Shaping a minibinder for a TetR/AcrR family regulator

Our starting design is a 68-residue, three-helix minibinder. It rests mainly its first and third helices and its tail against the target, a TetR/AcrR family transcriptional regulator from Pseudomonas aeruginosa. Every structure and every effect on binding here comes from computation, not experiment.

Target: MTSNRLDKRELILAKGSEVMTRRGYHGTGVLEIVQAARIPKGSFYHYFDSKEAFAQQALEHVYAPRLARYAQALGDSRFSPRKRVLRYYGELLEHFARQEKPEYHCFIGSLSFEMAELSPPIAAKVESILQASARILQDCLEQARGGGG

Starting design: SSTYEAYISLIRRFKEFLKEEGARELEEELERRLERYDRVKRSSDGSYEEILKAIIDILNFIFFYFEF

The two are predicted to dock like this:
Amino acid sequence: MTSNRLDKRELILAKGSEVMTRRGYHGTGVLEIVQAARIPKGSFYHYFDSKEAFAQQALEHVYAPRLARYAQALGDSRFSPRKRVLRYYGELLEHFARQEKPEYHCFIGSLSFEMAELSPPIAAKVESILQASARILQDCLEQARGGGG
Amino acid sequence: SSTYEAYISLIRRFKEFLKEEGARELEEELERRLERYDRVKRSSDGSYEEILKAIIDILNFIFFYFEF
Repeated sequence: MTSNRLDKRELILAKGSEVMTRRGYHGTGVLEIVQAARIPKGSFYHYFDSKEAFAQQALEHVYAPRLARYAQALGDSRFSPRKRVLRYYGELLEHFARQEKPEYHCFIGSLSFEMAELSPPIAAKVESILQASARILQDCLEQARGGGG
Repeated sequence: SSTYEAYISLIRRFKEFLKEEGARELEEELERRLERYDRVKRSSDGSYEEILKAIIDILNFIFFYFEF
């Protein structure tokens, strides 16, 4: 795959996921995705077999880097397990303490609520992301309890 | 495969961690969401999907709220 093709695929994933987050799965057609990415409609099907396949790959694109950062932060042996969690969640704690609760509206949340019963492949991708996230947090919290009592 | 019981155990464990660390506002938010889960579980005779959606809502909050 050429560098230009890889760049276009990643652009479609980034722009399409942004649109799909705002409009939902059923509210976002292939036309809206290609328009957001500024590519011809025919180019979409060179990268993705369907909107469903796009959504699965978009979940991976958006969340794989975030999972890597999460695993790195909560697995950082330079800090105690407790300190890893407190450092990672520190900004969230400050945000919530100020009572600034903007409606959170994330891609995985939108897809999970809309598609859990409608698309087994999307539901499976959502579940794998949640399981990976949960394992990272659970392992860290268990280390905090077992290591320090 | 995951069960909702494993996720609930994790959520309660994280809530207790927050309580021990004095993160009162976030701990109270998780408690409110767990209370909603408990109500759904009591009123949803055998509705696994509604219970699972309530759990997924809490997990999305824990893992992805910060990302937006």

Binder residues are spelled out, while target residues take three-letter names. On helix 1, leucine 10 and phenylalanines 14 and 17 cover a hydrophobic surface that includes Val85, Tyr89, Leu137 and Leu141. On helix 3, phenylalanine 63 lies against Tyr70 and Ala134, and phenylalanine 64 against Tyr63 and Ile129. Each variant is made from the best design so far, the incumbent, and compared with it.

Will changing serine 2 to leucine, isoleucine 56 to glutamine and asparagine 60 to arginine make binding worse?

Prediction: Yes, worse. Position 56 leaves Leu130 for Cys106 and Gly109, arginine 60 reaches Phe96 and Tyr104, and leucine 2 meets Glu127. The binder shifts, and the new contacts may not repay the lost hydrophobic packing. We keep the starting design.

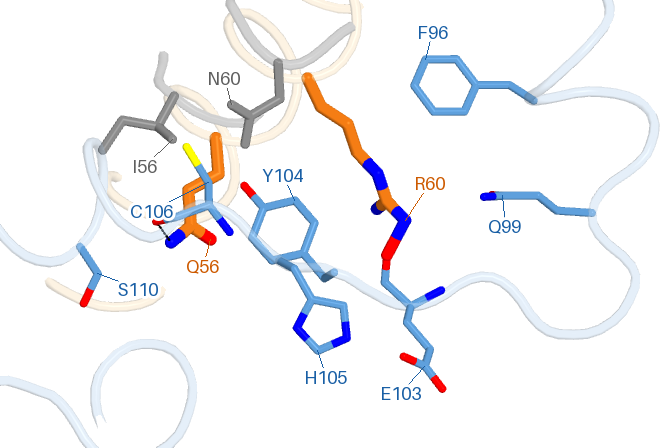
Asparagine 60 to arginine and isoleucine 56 to glutamine near Phe96, Tyr104 and Cys106, with the old binder overlaid on the new pose, old side chains gray, new ones orange and target residues blue. Each close-up shows one of several predicted models, with close polar atoms joined by dashes; the text goes by what most predictions agree on, which may be fewer bonds.

Suppose we skip leucine 10 to methionine, phenylalanine 63 to tryptophan, phenylalanine 64 to glutamine and glutamate 67 to leucine. Do we miss a better binder?

Prediction: No, binding declines sharply. Glutamine 64 abandons the hydrophobic patch around Tyr63, leucine 67 cannot keep the salt bridges to Arg66 and Arg69, and tryptophan 63 loses Tyr70 and Leu137 as the binder moves. Any of these could contribute.

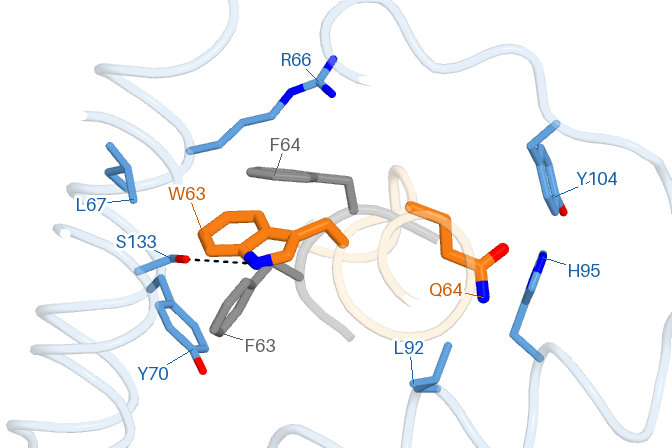
Phenylalanine 63 to tryptophan and phenylalanine 64 to glutamine, with Tyr70, Leu92, Tyr104 and Ser133.

What do tyrosine 7 to lysine, tyrosine 65 to arginine and glutamate 67 to glutamine do to the bound state?

Prediction: It is essentially unaltered. Lysine 7 turns a hydrogen bond with Glu127 into a salt bridge, while position 67 trades its salt bridges for a hydrogen bond to Arg66. Position 65 moves from Tyr104 to Phe96. Gains and losses may cancel, and the incumbent stays.

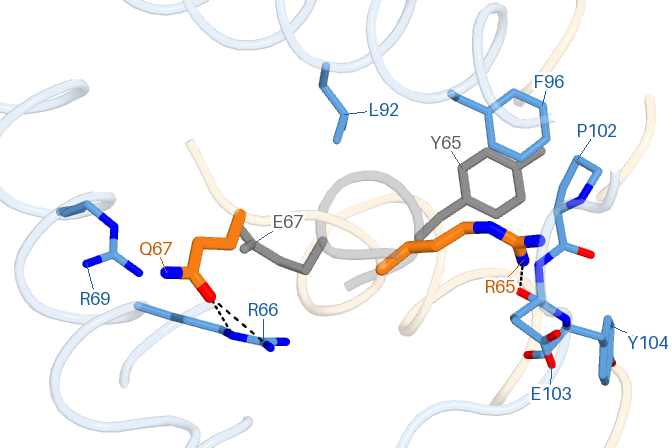
Glutamate 67 to glutamine and tyrosine 65 to arginine, with Arg66, Arg69, Phe96 and Tyr104.

Should we worry about glutamate 25 to alanine, phenylalanine 64 to tyrosine and phenylalanine 66 to tryptophan?

Prediction: No, they seem to leave binding alone. Position 64 loses its hold around Tyr63, and position 66 lets go of Leu92. The contacts do not explain why this costs so little. Nothing is carried forward.

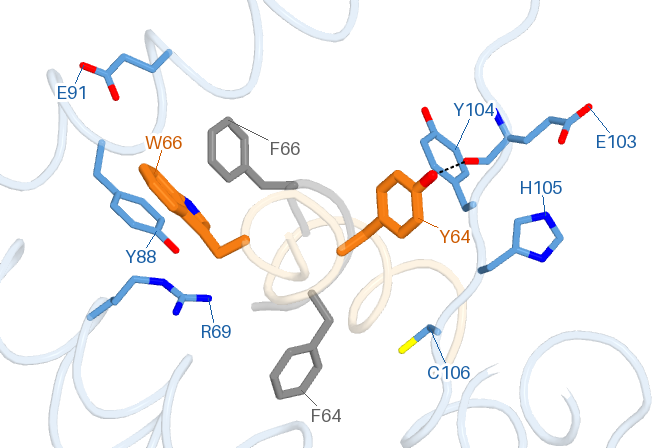
Phenylalanine 64 to tyrosine and phenylalanine 66 to tryptophan, with Tyr88, Tyr104 and Cys106.

How would serine 2 to asparagine, leucine 26 to tyrosine and lysine 53 to tryptophan change the interaction?

Prediction: They would weaken it greatly. In the incumbent, leucine 26 touches Leu93 and lysine 53 pairs with Glu117. Crowding and a lost charge pair are plausible causes, but the variant cannot be placed reliably on the target.

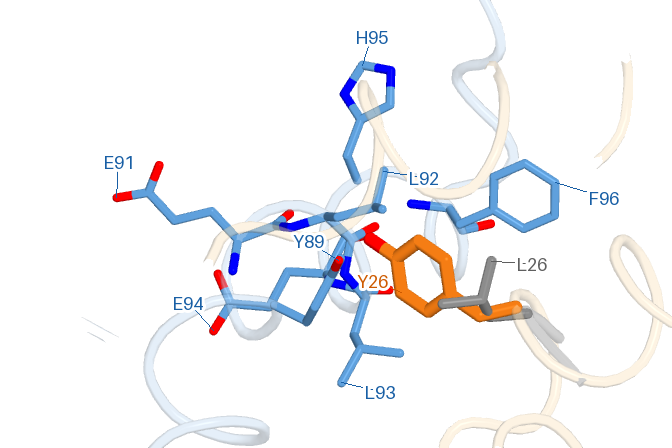
Leucine 26 to tyrosine near Tyr89 and Leu93, with the variant overlaid on the earlier pose.

What follows from threonine 3 to arginine, arginine 13 to glutamate, phenylalanine 66 to leucine and glutamate 67 to glutamine?

Prediction: Improvement. Arginine 13 pairs with Glu142 but sits near the like-charged Arg145, whereas glutamate forms a salt bridge with Arg145. Leucine 66 keeps Leu92 and adds His95, glutamine 67 lies against Arg66 and Tyr70, and arginine 3 grazes Glu127. Relieved repulsion may help, though no change is tested alone. This variant becomes the incumbent.

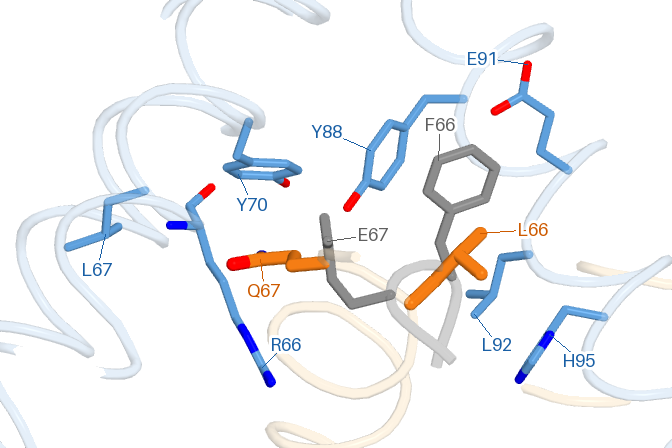
Glutamate 67 to glutamine and phenylalanine 66 to leucine near Arg66, Leu92 and His95, with the old binder overlaid on the new pose.

Will changing phenylalanine 14 to leucine, tyrosine 65 to glycine and phenylalanine 68 to arginine make binding worse?

Prediction: No, better. Leucine 14 gives up Val85 but still covers Tyr89, Leu137 and Leu141, and phenylalanine 17 gains Ala144. Position 65 largely withdraws from Leu92, His95 and Phe96, and position 68 from Arg69. A smaller hydrophobic residue or a more flexible tail might fit more easily, but we cannot separate the effects. All these changes enter the incumbent.

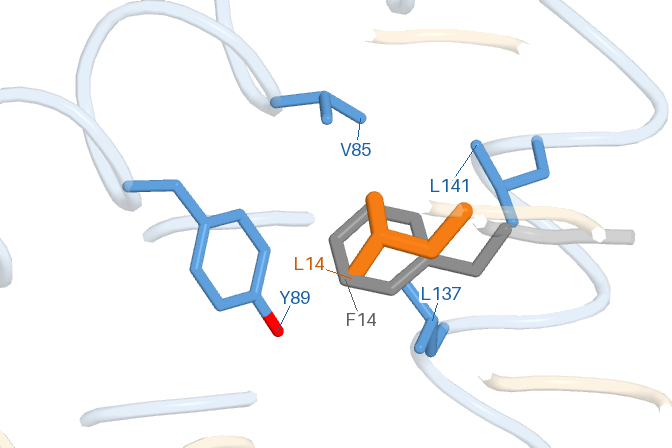
Phenylalanine 14 to leucine among Val85, Tyr89, Leu137 and Leu141.

If we drop the variant with leucine 14 to serine, glycine 65 to tyrosine and leucine 66 to phenylalanine, do we miss a better binder?

Prediction: No, binding falls steeply. Serine 14 hydrogen-bonds to Tyr89 but loses Leu137 and Leu141. Tyrosine 65 gains Glu91 and Leu92, while position 66 leaves that same patch. New hydrogen bonds seem a poor substitute for the leucines' packing.

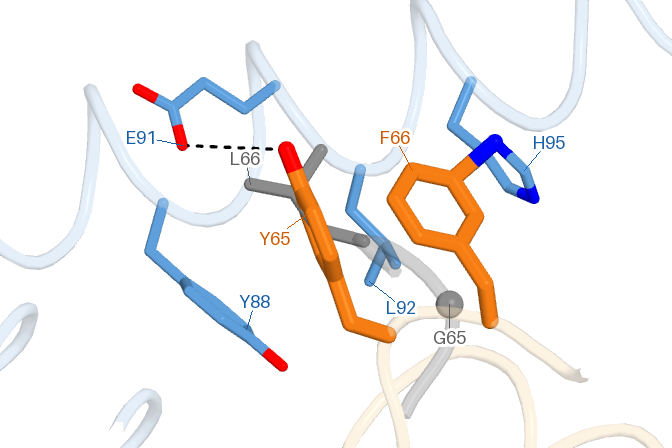
Leucine 66 to phenylalanine and glycine 65 to tyrosine near Glu91 and Leu92, with the old binder overlaid on the new pose.

How does the bound state respond to glutamate 20 to asparagine, glutamate 49 to serine and isoleucine 62 to aspartate?

Prediction: It is destabilised. Position 20 loses the incumbent's salt bridge to Arg145, position 62 loses its packing and backbone hydrogen bond with Tyr89, and the binder shifts. Serine 49 still meets Phe113. A carboxylate at 62 probably suits its nonpolar neighbours poorly.

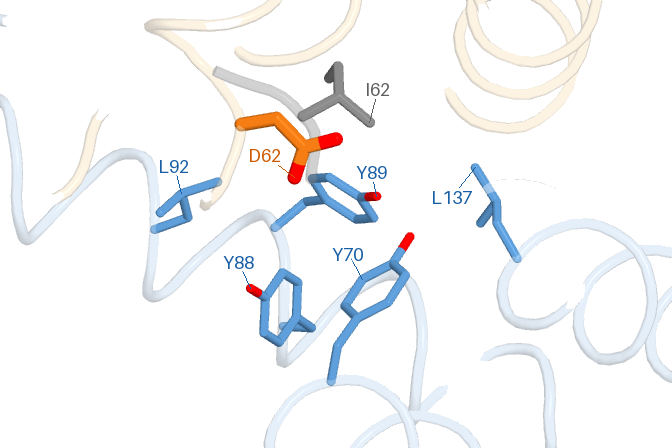
Isoleucine 62 to aspartate, with Tyr88, Tyr89 and Leu92.

Is there cause for concern in glutamate 49 to aspartate, isoleucine 62 to tyrosine and leucine 66 to glutamate?

Prediction: No, binding appears much the same. Positions 49 and 62 keep Phe113 and Tyr89 respectively. Glutamate 66 leaves the Leu92 patch to bond with Tyr63 and Arg66, perhaps offsetting the lost packing. The incumbent stands.

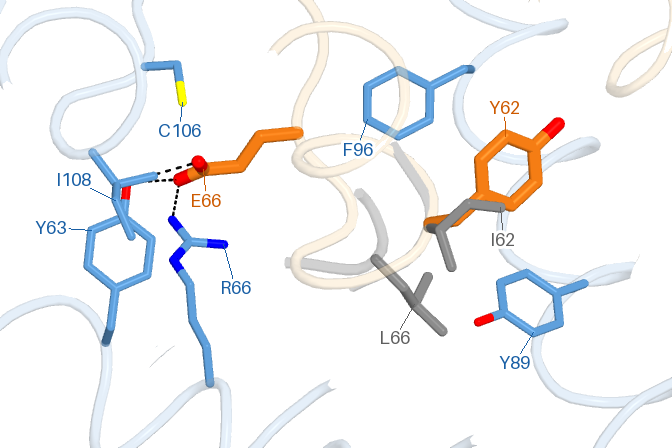
Leucine 66 to glutamate and isoleucine 62 to tyrosine near Tyr63, Arg66 and Tyr89, with the old binder overlaid on the new pose.

What would tyrosine 7 to isoleucine, leucine 52 to tyrosine, phenylalanine 63 to isoleucine and leucine 66 to valine do to the interaction?

Prediction: They likely wouldn't change its strength. Position 7 loses its hydrogen bond to Glu127, and position 63 exchanges its broad contact for Tyr63 alone. As the binder resettles, tyrosine 52 spreads over Gly109, Ser110 and Phe113, and valine 66 makes a backbone hydrogen bond to Tyr88, which may compensate. We keep the incumbent.

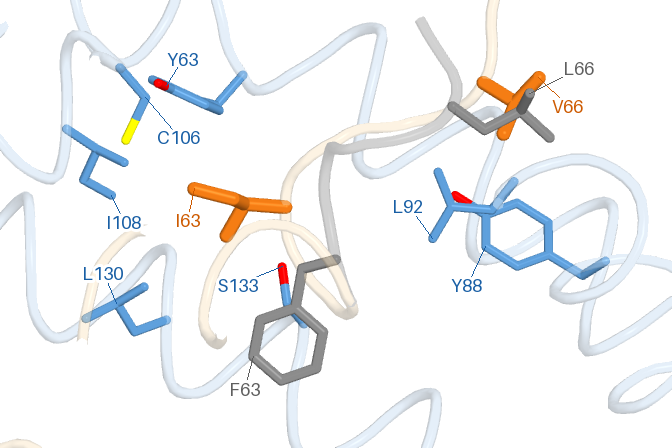
Phenylalanine 63 to isoleucine and leucine 66 to valine, with Tyr63, Tyr88 and Leu92.

Which word sums up leucine 14 to lysine, phenylalanine 17 to glutamate, arginine 33 to tyrosine and leucine 52 to methionine?

Prediction: Decline, and a large one. No trustworthy bound arrangement emerges, so the new contacts are unknown. Positions 14 and 17 normally cover the hydrophobic surface around Leu141, where burying charges would probably be costly.

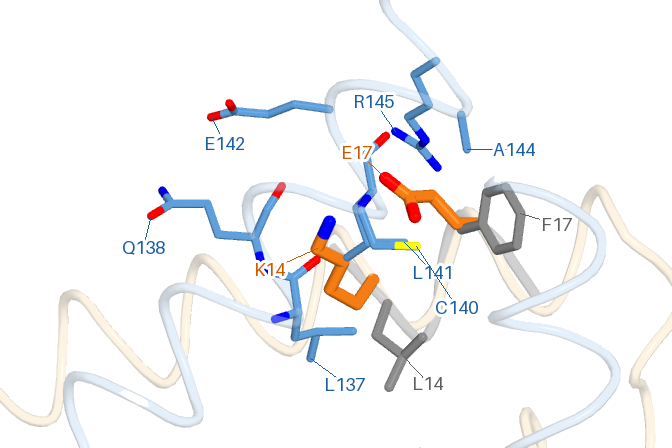
Leucine 14 to lysine and phenylalanine 17 to glutamate near Leu137 and Leu141, with the variant overlaid on the earlier pose.

Does the variant with arginine 3 to tyrosine, leucine 14 to histidine, asparagine 60 to tryptophan and leucine 66 to histidine bind worse?

Prediction: Yes, far worse. Its placement is too uncertain to give contacts. It removes the arginine that now pairs with Glu127, makes well-packed leucine sites more polar, and adds bulk beside Cys106. Each is a possible cause.

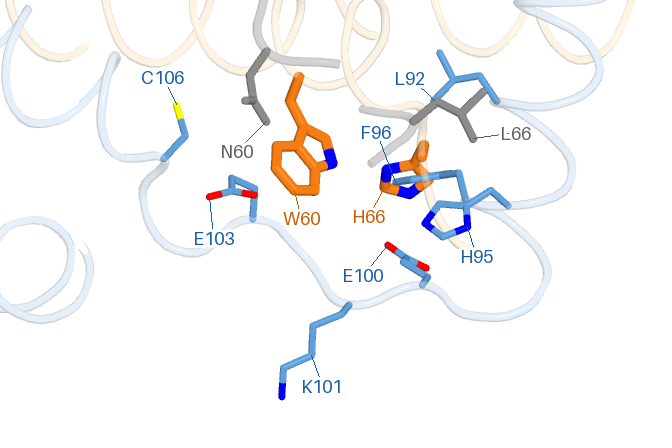
Leucine 66 to histidine and asparagine 60 to tryptophan near Leu92, His95 and Cys106, with the variant overlaid on the earlier pose.

Would passing over phenylalanine 17 to valine, phenylalanine 61 to lysine and leucine 66 to isoleucine cost us a better binder?

Prediction: No, binding declines. Valine 17 keeps Arg82 and Leu141 but no longer reaches Val85, Leu86 or Ala144. Position 61 trades Leu92 for Glu103, and position 66 loses His95. Thinner hydrophobic coverage is a likely reason.

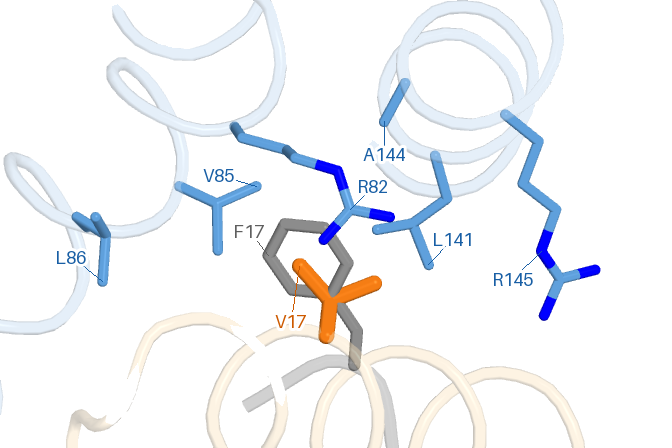
Phenylalanine 17 to valine, with Arg82, Val85, Leu86 and Leu141.

How would you characterise the bound state after arginine 3 to tyrosine, phenylalanine 17 to tryptophan, glutamate 49 to tyrosine and phenylalanine 61 to tyrosine?

Prediction: It is strongly destabilised. The new rings keep their positions' neighbours, and tryptophan 17 adds Arg145, so local packing hardly explains it. However, Glu127 loses its salt bridge to position 3 and its hydrogen bond to tyrosine 7, and Tyr89 loses its bond to the backbone of isoleucine 62. Those losses may matter more.

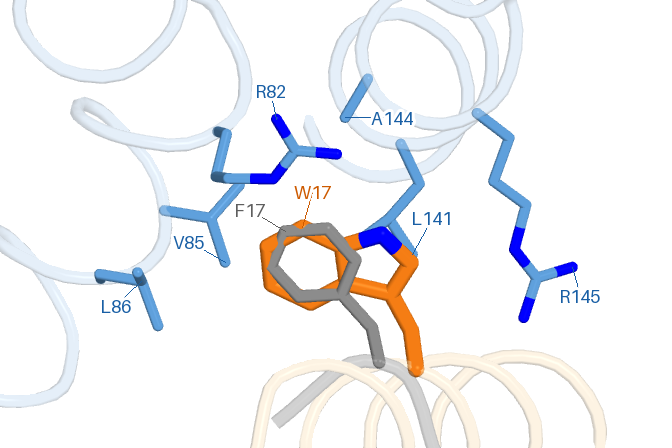
Phenylalanine 17 to tryptophan, with Arg82, Leu86, Leu141 and Arg145.

Should alanine 23 to proline, glutamate 25 to aspartate and phenylalanine 64 to methionine worry us?

Prediction: Yes, binding is expected to worsen greatly. The shorter aspartate 25 slips away from Leu93, and methionine 64 keeps Tyr63 but exchanges Arg66 and Ile129 for Ile108. Position 23 only brushes Leu86 either way, though proline might strain its loop.

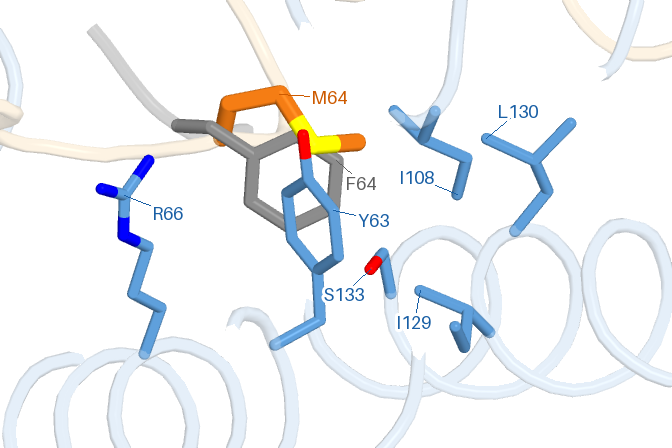
Phenylalanine 64 to methionine, with Tyr63, Arg66, Ile108 and Ile129.

How would glutamate 25 to lysine, phenylalanine 64 to tyrosine and glutamine 67 to asparagine affect the interaction?

Prediction: They would probably leave it about as strong. Tyrosine 64 adds hydrogen bonds to Ser133 and the backbone of Ile129. Meanwhile, position 67 loses its hydrogen bond to Arg66 and position 25 loosens from Leu93, perhaps an even trade. The incumbent stays.

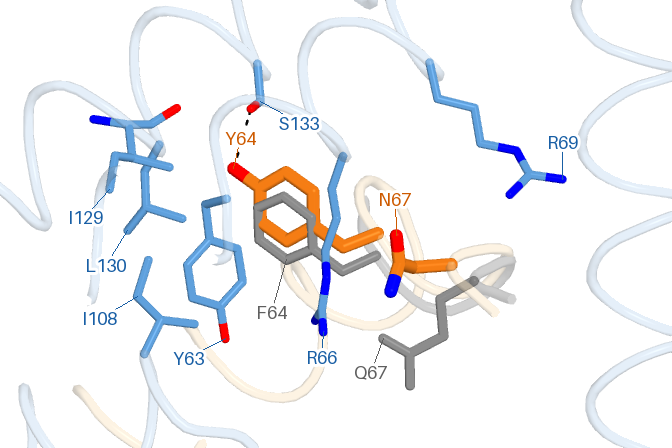
Phenylalanine 64 to tyrosine and glutamine 67 to asparagine, with Tyr63, Arg66, Ile129 and Ser133.

The best design overall carries threonine 3 to arginine, arginine 13 to glutamate, phenylalanine 14 to leucine, tyrosine 65 to glycine, phenylalanine 66 to leucine, glutamate 67 to glutamine and phenylalanine 68 to arginine. It is predicted to bind better than the start, with a confidently modelled interface.

Final design: SSRYEAYISLIRELKEFLKEEGARELEEELERRLERYDRVKRSSDGSYEEILKAIIDILNFIFFGLQR

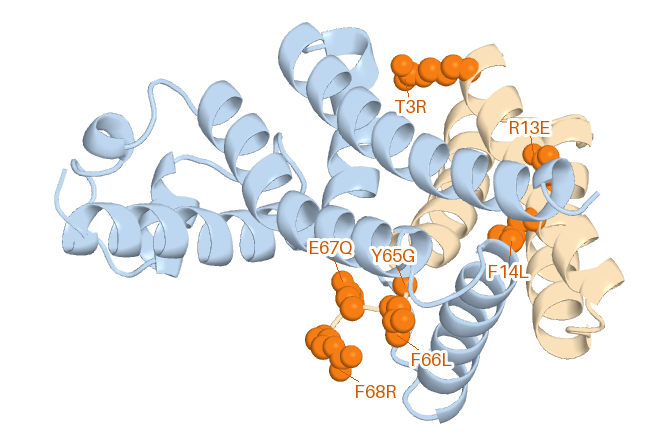
The whole final complex, with the target pale blue, the binder pale orange and side chains that differ from the start as orange spheres.

So what does this target want? Because the changes come in groups, each lesson is an inference. The predictions favour a hydrophobic face on helix 1, with leucines at 10 and 14 and phenylalanine at 17 covering the surface around Leu137 and Leu141. On helix 3 they favour large uncharged side chains at 61 through 64, with tyrosine tolerated at 62 or 64 and isoleucine at 63. Leucine 66 suits the Leu92 patch, though glutamate and valine there also find partners.

Around this core, the modelled interface pairs arginine 3 with Glu127, glutamate 20 with Arg145 and glutamate 21 with Arg82, while glutamine 67 hydrogen-bonds to Arg66. The predictions disfavour variants with polar or charged residues at 14 or 17, charges at 61 or 62, or no aromatic ring at 64. Nor do they reward bulk for its own sake, since no variant that adds a tryptophan comes out ahead.